# Side-chain recognition between a nanobody and an IS1 family transposase

The target was an IS1 family transposase from Bacteroidota, or possibly one domain of it: MKSVDSVKNCSLCNGKVVKYGFSKAKKQRFKCKNCSKTQVQNYQYSAYLKETNAKIIVFVKEGLGIRSISRILKISTNTLLKRIIKISNCIVEPELENQKTYEVDELCTFVNQKNKRIWVVYAFERESKKIVSFNVGSRSNLTLKPVIKRLLNVNPLAIFTDKLKNYRSMITKKLHKTNRFGTNHIERFNLTLRTHIKRLNRKTICFSKSEVFLVAILRIYFWTTLPFFY

The starting binder was a nanobody (VHH): QVQLQESGGGLVQPGGSLRLSCAASGYTSDLYMDNWVRQAPGEGREWVSGIFPGDGAIYYADSVKGRFTIARDNVKNTLYLLMDSLKSDDTAVYYCARYDLYSDGIFLDSYWGQGTQVTVSS

Co-folded model of the target and the binder:
Amino acid sequence: MKSVDSVKNCSLCNGKVVKYGFSKAKKQRFKCKNCSKTQVQNYQYSAYLKETNAKIIVFVKEGLGIRSISRILKISTNTLLKRIIKISNCIVEPELENQKTYEVDELCTFVNQKNKRIWVVYAFERESKKIVSFNVGSRSNLTLKPVIKRLLNVNPLAIFTDKLKNYRSMITKKLHKTNRFGTNHIERFNLTLRTHIKRLNRKTICFSKSEVFLVAILRIYFWTTLPFFY
Amino acid sequence: QVQLQESGGGLVQPGGSLRLSCAASGYTSDLYMDNWVRQAPGEGREWVSGIFPGDGAIYYADSVKGRFTIARDNVKNTLYLLMDSLKSDDTAVYYCARYDLYSDGIFLDSYWGQGTQVTVSS
Repeated sequence: MKSVDSVKNCSLCNGKVVKYGFSKAKKQRFKCKNCSKTQVQNYQYSAYLKETNAKIIVFVKEGLGIRSISRILKISTNTLLKRIIKISNCIVEPELENQKTYEVDELCTFVNQKNKRIWVVYAFERESKKIVSFNVGSRSNLTLKPVIKRLLNVNPLAIFTDKLKNYRSMITKKLHKTNRFGTNHIERFNLTLRTHIKRLNRKTICFSKSEVFLVAILRIYFWTTLPFFY
Repeated sequence: QVQLQESGGGLVQPGGSLRLSCAASGYTSDLYMDNWVRQAPGEGREWVSGIFPGDGAIYYADSVKGRFTIARDNVKNTLYLLMDSLKSDDTAVYYCARYDLYSDGIFLDSYWGQGTQVTVSS
């Protein structure tokens, strides 16, 4: 995580560290003088992590499944999933601008097992062509409301949705549009997103809390660069 | 700002071969990945192959492994895709894409060419 040319402060509390023997792998250990946390410095990991993280980001954005990425990069599935979570936690959510036009849609998919449906609700901002908000959960207002509320807080010009009844209860009629071509940008995006999520849902994610990993993957997918919509 | 231009597409019979080229101009950083991505009619985009110049690593999608070869000429700043044993389901528009990765490896800009049509039919 850090180069051998510099000894940084404690990773937990930012206090000073001192040399503290060696690990079983013969790597230099350090101990924090403030909180007593020990850590191992591996300067080659800093350069390796940047390249590996870059490859993980690219392959997630290209819609490769977890098993394929693990095989291609020759890292374990557990290591890959841990890194996906770490990468996603470093991503800053986009800020919304006032006086913009949005499209909102939903995508049904499966997590872990095919009998467990999960919904992705997300918002597209027309001028920037970016996904600006999303939420994951059950098919309910609890999943829709956080996305819609975030848009309403920035004085939108209009919010385009399909005719799903739930949206009418959340979006004032003045702002709410449901006309025929109002969500055409997000619908083209759905084709590629469904294809990529389908590859992800192959038997590689097998845990009852796979929602956490889906959220992490979507943060990487949506927010590591300017979106390219097909 | 990177500009990419593909060439070499065309009509070819099943089992045939084709060579795609992508000329790049403009440079952004020393951490990037060059890629081929294709899109068949009515489908989402599918990543085909990539090369990571930092460590020289080359990667292929399972659907093309053993049939396609990616190569890069660093002097000419040109990316190639050598396609052998072509099948009808390889028919698509092929794009070259450069993913430019910031120094921390988390943020990614993408640059895309206009695409070149490959059609495999008898």

Residues are numbered sequentially along each chain, without an antibody numbering scheme. All structures and binding effects came from computation, and none was measured.

The site centred on a helical stretch of the target, where nonpolar Ala54, Ile57, Val58 and Phe59 lay among charged Lys50, Glu51, Lys55, Lys61 and Glu62. All three of the nanobody's complementarity-determining regions (CDRs) met this stretch. CDR2 also reached target Ile72 and Leu73, while CDR3 ran against a target loop at Thr224 and Thr225. Each mutant was made from, and compared with, the parent sequence, meaning the best design up to that point.

(1) The edit was Tyr59 to Asp, in CDR2. The tyrosine had hydrogen-bonded to target Lys55 and rested against target Lys55, Phe59, Ile72 and Leu73. What the edit did was sharply reduce predicted binding. The mutant could not be placed reliably on the target, but a short carboxylate was probably a poor substitute for a ring on so nonpolar a patch.

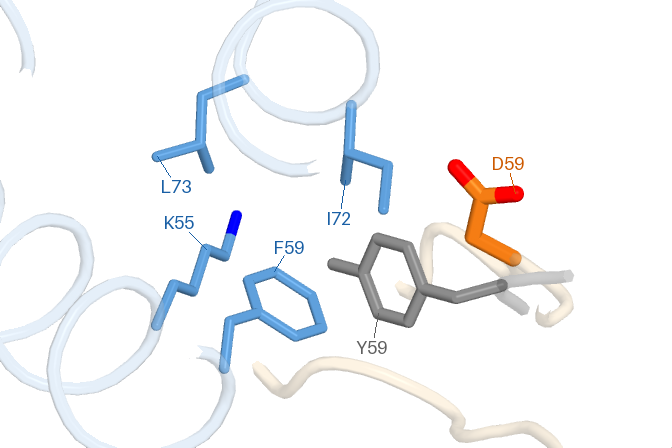
Binder Tyr59 to Asp, with the old side chain in gray, the new one in orange, and target Lys55, Phe59, Ile72 and Leu73 in blue. Here and below, any dashes link polar atoms that lie close in one sampled model; the discussion ignores those that don't recur across predictions.

(2) This mutant combined Phe52 to Arg in CDR2 with Tyr99 to Asn in CDR3. The phenylalanine had lain against target Glu51 and Lys55, and the tyrosine against target Val58 and Glu62, with a hydrogen bond to the latter. Next to the parent sequence, the mutant was predicted to bind far worse. No dependable complex emerged. Losing two aromatic surfaces may have been responsible, though the cost could not be divided between them.

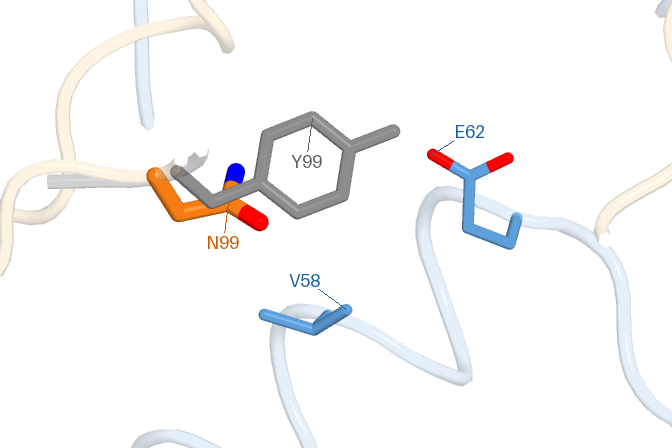
Binder Tyr99 to Asn beside target Val58 and Glu62, with the mutant laid onto the parent's pose.

(3) Tyr99 to Phe was paired with Ile106 to Leu, both in CDR3. The tyrosine had supplied the hydrogen bond to target Glu62, and the isoleucine had touched target Ile57. Introduced together, the edits gave a predicted affinity that was severely compromised, and the binding geometry was uncertain. Phenylalanine lacks the hydroxyl, which suggested a lost bond to the glutamate, but the altered branching at binder position 106 could also have contributed.

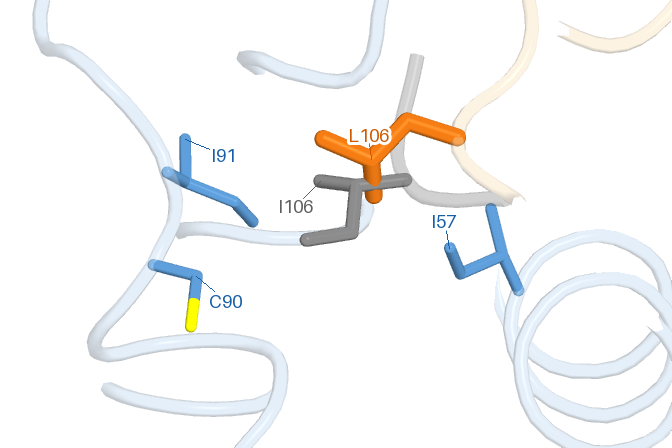
Binder Ile106 to Leu, with target Ile57, Cys90 and Ile91.

(4) Tyr99 to Thr, made alone, replaced the binder ring that had met target Val58 and Glu62. The edit amounted to a major downgrade in computed binding. No trustworthy pose was available, but threonine, despite having a hydroxyl, was probably too short to carry it to the glutamate.

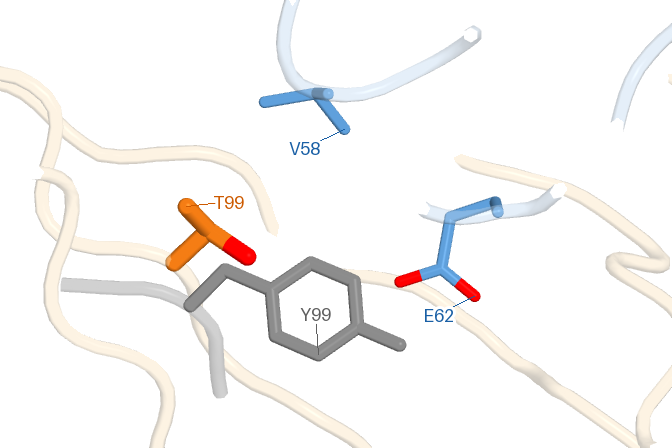
Binder Tyr99 to Thr, facing target Val58 and Glu62.

(5) Met33 to Arg in CDR1 came with Gly105 to Ser in CDR3. The methionine had leaned on target Val58 and Phe59, while the glycine had only grazed target Lys50, Asn53, Ala54 and Ile57. The call on predicted binding was worse, and the new contacts could not be assigned. A charge on a nonpolar surface might have been unfavorable, as might the loss of glycine's backbone freedom.

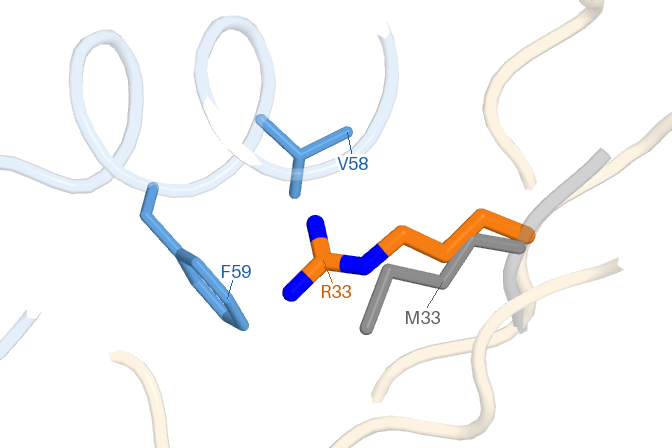
Binder Met33 to Arg near target Val58 and Phe59, with the mutant superimposed on the parent's pose.

(6) Here Met33 to Leu and Ile106 to Val were examined. The binder's methionine had contacted target Val58 and Phe59, and its isoleucine target Ile57. Predicted binding was essentially unaffected. The pose shifted, leaving the new leucine without a steady partner and the valine just brushing target Thr225. Binder Phe52 moved from target Glu51 onto Val58 and Phe59, and binder Phe107 met target Pro227, which may have offset the losses. The parent sequence was retained.

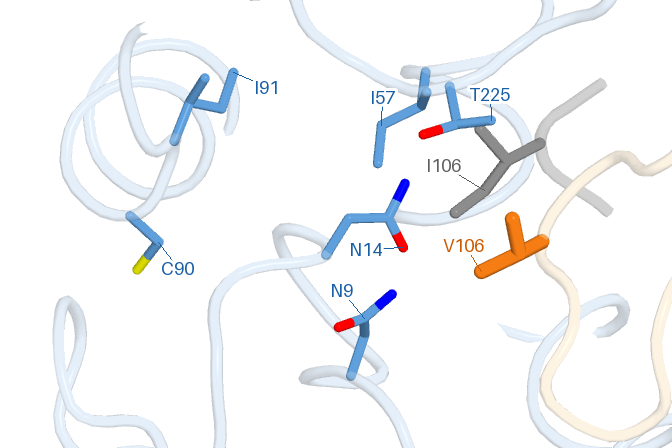
Binder Ile106 to Val, with target residues including Ile57, Cys90, Ile91 and Thr225.

(7) Asp55 to Arg in CDR2 was combined with Asp109 to Tyr in CDR3. Binder Asp55 had formed a salt bridge with target Lys55 while lying near the like charge of target Glu51. Binder Asp109 had scarcely reached target Thr225. What the pair did was greatly weaken predicted binding, leaving no well-defined complex. Charge reversal beside the lysine was a plausible cause, although the added tyrosine was not tested separately.

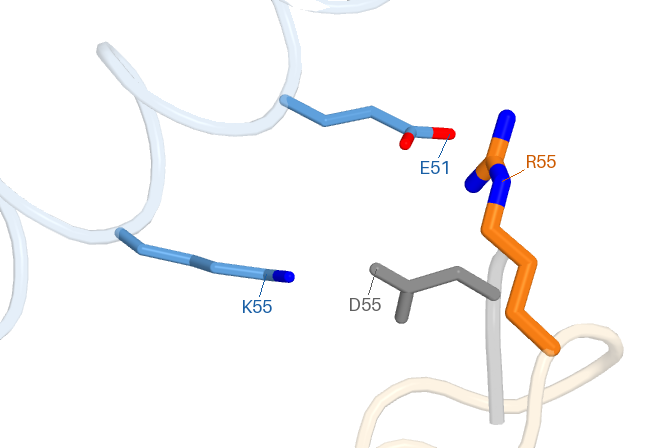
Binder Asp55 to Arg beside target Glu51 and Lys55, with the mutant laid onto the parent's pose.

(8) Tyr99 to Val put a small nonpolar group where the binder's tyrosine had touched target Val58 and bonded to target Glu62. Compared with the parent sequence, this mutant was expected to bind much more weakly. Its placement was unresolved. Valine resembles threonine in size and has no side-chain donor, so it presumably also left the glutamate without a partner.

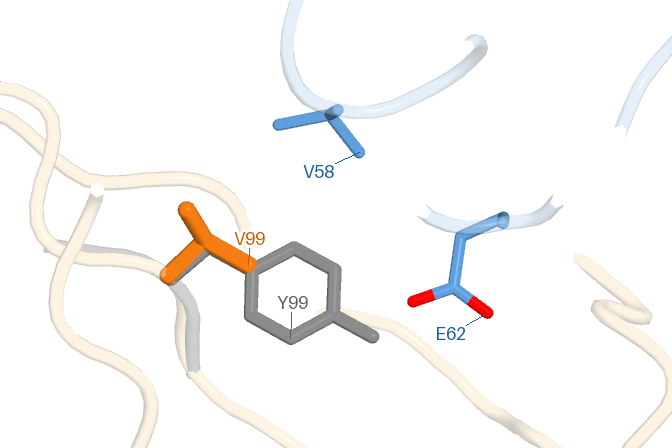
Binder Tyr99 to Val near target Val58 and Glu62, with the mutant overlaid on the parent's pose.

(9) Tyr59 to Phe removed the hydroxyl from the binder residue that had bonded to target Lys55 and covered target Phe59, Ile72 and Leu73. Introduced into the binder, it lowered the predicted affinity, and no reliable pose was found. The penalty was smaller than with aspartate, suggesting that ring and hydroxyl each contributed.

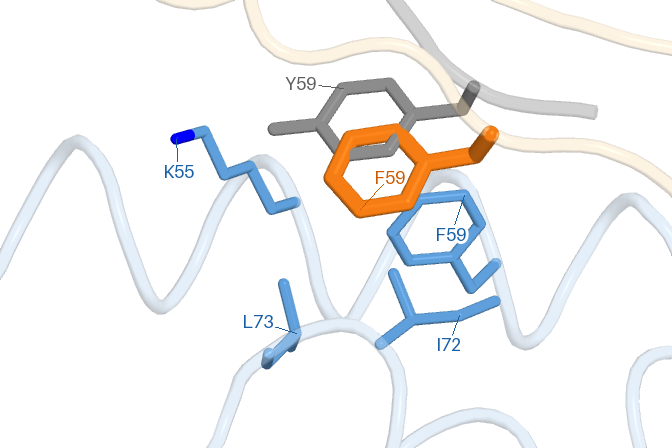
Binder Tyr59 to Phe, with target Lys55, Phe59, Ile72 and Leu73.

(10) Tyr99 to Arg and Asp109 to Glu were made together in CDR3. The tyrosine had engaged target Val58 and Glu62, and the aspartate had skimmed target Thr225. The pair represented a large upgrade in predicted binding, and this mutant became the parent sequence. Binder Arg99 kept the contact with target Val58 and formed a salt bridge with target Glu62, while binder Glu109 only grazed target Leu226. Binder Leu31, Trp47 and Leu101 gained contacts with target Ala54, Ile72 and Ile57, respectively, and binder Arg45 and Trp112 left target Phe228. Arginine offers a long aliphatic stem with a charged tip, which seemed well matched to a valine beside a glutamate. Neither edit was made alone, however, so the gain belonged to the pair.

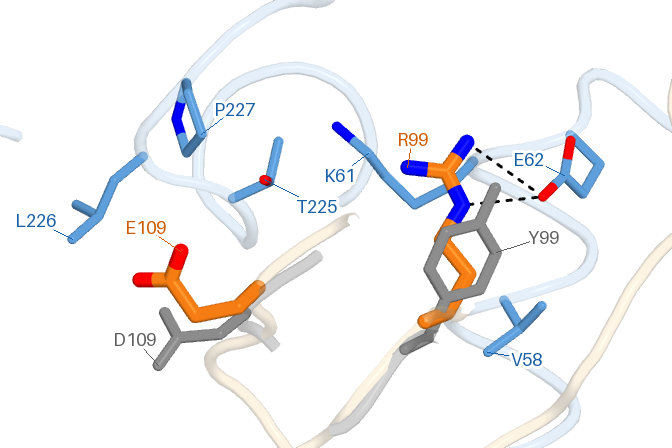
Binder Tyr99 to Arg and Asp109 to Glu, with target Val58, Lys61, Glu62, Thr225, Leu226 and Pro227.

(11) Phe107 to His altered a CDR3 ring that had made only glancing contact with target Trp223 and Thr224. The computed verdict was better binding, and the edit joined Arg99 and Glu109 in the parent sequence. The histidine nestled against target Ile91, Val92, Thr224 and Leu226 and hydrogen-bonded to the Val92 backbone. Binder Leu108 added a main-chain bond to target Leu226, and binder Ile106 reached target Ile87. A smaller ring able to bond to exposed backbone probably seated CDR3 better. That apparently outweighed binder Leu101 leaving target Ile57 and binder Arg99 approaching the like charge of target Lys61.

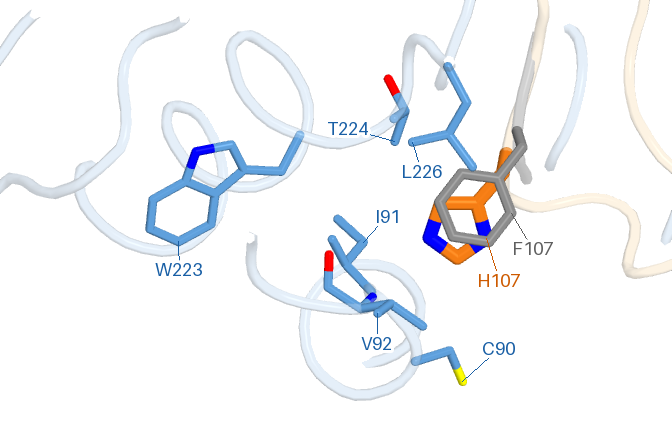
Binder Phe107 to His among target Cys90, Ile91, Val92, Trp223, Thr224 and Leu226.

(12) Here Arg99 to Gly was examined, deleting a binder side chain that had lain along target Val58 and Lys61 and paired with target Glu62. Predicted binding was greatly diminished. Glycine held no steady contact, and other CDR3 interactions went too, including the backbone bond from binder Ser103 to target Lys50. A new bond from binder His107 to the backbone of target Trp223 did not compensate. As with threonine and valine, failure to reach the glutamate was a likely cause, perhaps compounded by a looser loop.

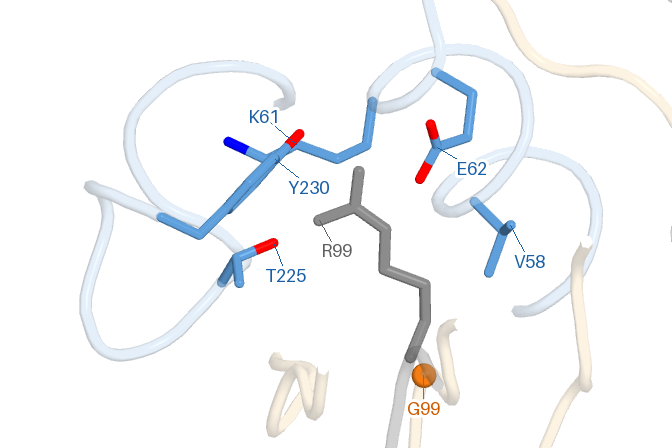
Binder Arg99 to Gly, with target Val58, Lys61, Glu62, Thr225 and Tyr230.

(13) His107 to Pro replaced the binder ring that had bonded to the backbone of target Val92 and touched target Ile91, Thr224 and Leu226. What this did was cut predicted binding steeply. In a shifted pose the proline met target Ile57 instead, and binder Phe52, Ile106 and Leu108 lost contact with target Glu51, Cys90 and Lys61, respectively. Proline cannot donate a hydrogen bond and restricts the backbone, and either property could have unseated the loop.

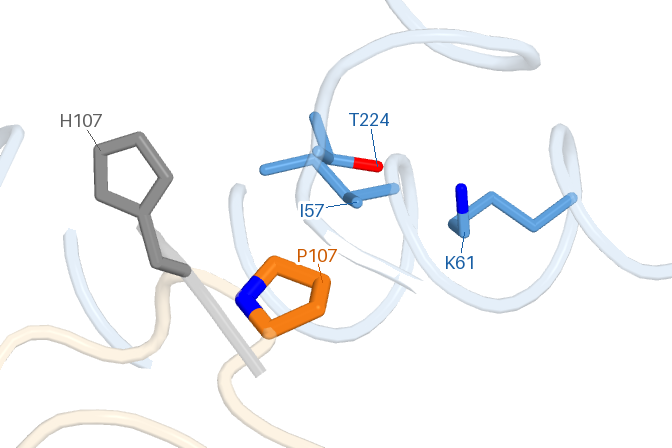
Binder His107 to Pro near target Ile57, Lys61 and Thr224, with the parent laid onto the mutant's pose.

(14) Asp55 to Leu removed the CDR2 charge that had paired with target Lys55 close to target Glu51. Next to the parent sequence, the mutant bound far worse in the prediction, with no settled orientation. Together with the earlier arginine-containing mutant at this position, it suggested that attraction to the lysine was worth more than relief from the neighboring acid.

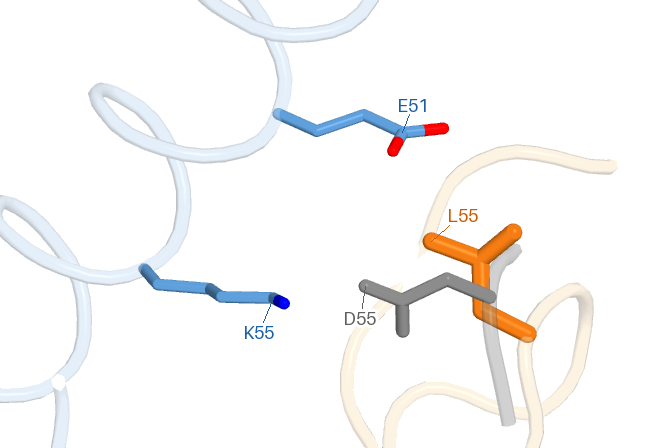
Binder Asp55 to Leu beside target Glu51 and Lys55, with the mutant superimposed on the parent's pose.

(15) Phe52 to Ile exchanged the CDR2 ring lying on target Glu51 and Lys55 for a branched aliphatic group. In the binder, it gave a modelled affinity that was heavily compromised. The isoleucine touched only the lysine, binder Asp55 lost its salt bridge, and binder Leu31 parted from target Lys50 and Ala54. The flat ring may therefore have helped position its neighbors as well as covering the target's side chains.

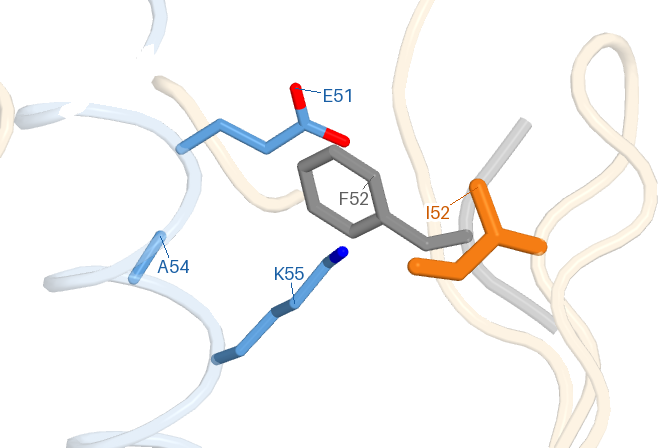
Binder Phe52 to Ile, with target Glu51, Ala54 and Lys55.

(16) Leu31 to His changed a CDR1 residue that had rested on target Lys50, Glu51 and Ala54. The edit counted as a severe downgrade in expected binding. Histidine found no lasting contact, and the pose moved. Binder Phe52 traded target Glu51 for target Phe59, which binder Met33 no longer touched, and binder Arg45 lost a backbone hydrogen bond with target Thr192. Leucine probably fitted the alanine and the aliphatic stems of the charged residues better than a rigid polar ring did.

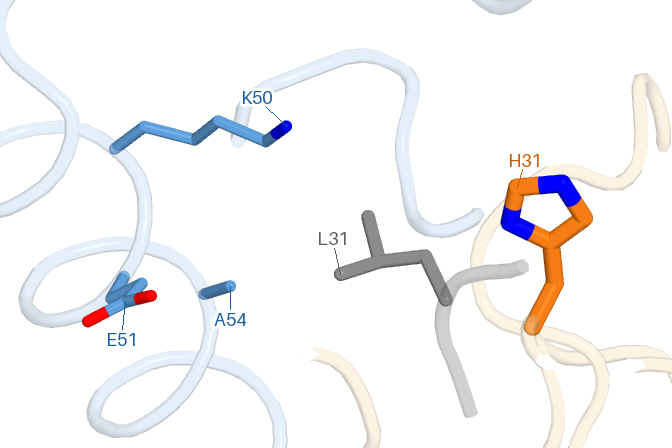
Binder Leu31 to His, with target Lys50, Glu51 and Ala54.

(17) Phe52 to Tyr added a hydroxyl to the binder ring that had covered target Glu51 and Lys55. The call was no real difference in predicted binding, and the edit was not kept. Tyrosine preserved both contacts and hydrogen-bonded to the glutamate, while binder Ser103 gained bonds to target Tyr43. These additions may have done little more than replace bonds to water.

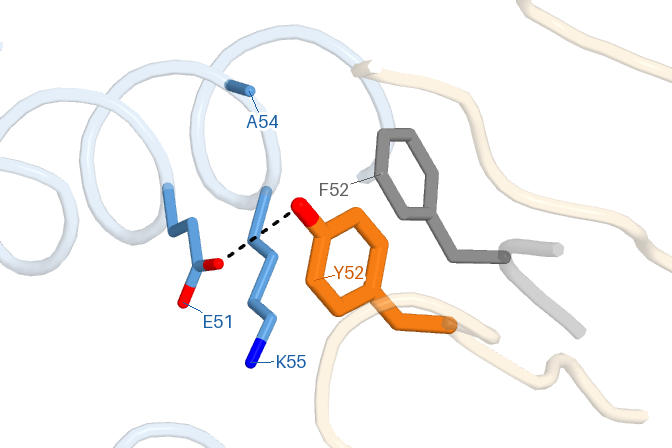
Binder Phe52 to Tyr, with target Glu51, Ala54 and Lys55.

The best design overall was mutant 11, which carried Tyr99 to Arg, Phe107 to His and Asp109 to Glu. Its interface was modelled with confidence, and it was predicted to bind far better than the starting nanobody.

Its sequence was: QVQLQESGGGLVQPGGSLRLSCAASGYTSDLYMDNWVRQAPGEGREWVSGIFPGDGAIYYADSVKGRFTIARDNVKNTLYLLMDSLKSDDTAVYYCARRDLYSDGIHLESYWGQGTQVTVSS

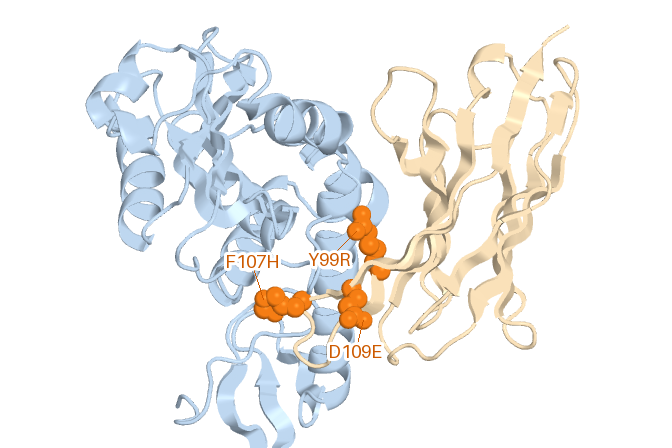
The whole final complex, with the target in pale blue, the binder in pale orange, and the side chains that differ from the start as orange spheres.

In CDR3, the predictions favored a long, positively charged side chain at position 99, able to cross target Val58 and pair with target Glu62. At binder position 107 they favored histidine, a small polar ring that fitted between target loops and bonded to the backbone of Val92. Beside it, binder Leu108 paired its main chain with target Thr224 and Leu226. Binder Glu109 ended against target Pro227, but its own contribution was never isolated.

In CDR1 and CDR2, the predictions favored leucine at 31, an aromatic ring at 52, an acid at 55 to meet target Lys55, and tyrosine at 59 to bond to that lysine while covering the adjacent nonpolar patch. Framework Arg45, Trp47 and Asp62 also contacted the target but were never varied. Conservative edits at binder positions 33 and 106 were tolerated as a pair, with a shift in pose. The predictions argued against short side chains at binder position 99, proline at 107, histidine at 31, and removal of the ring at 52, the negative charge at 55 or the hydroxyl at 59.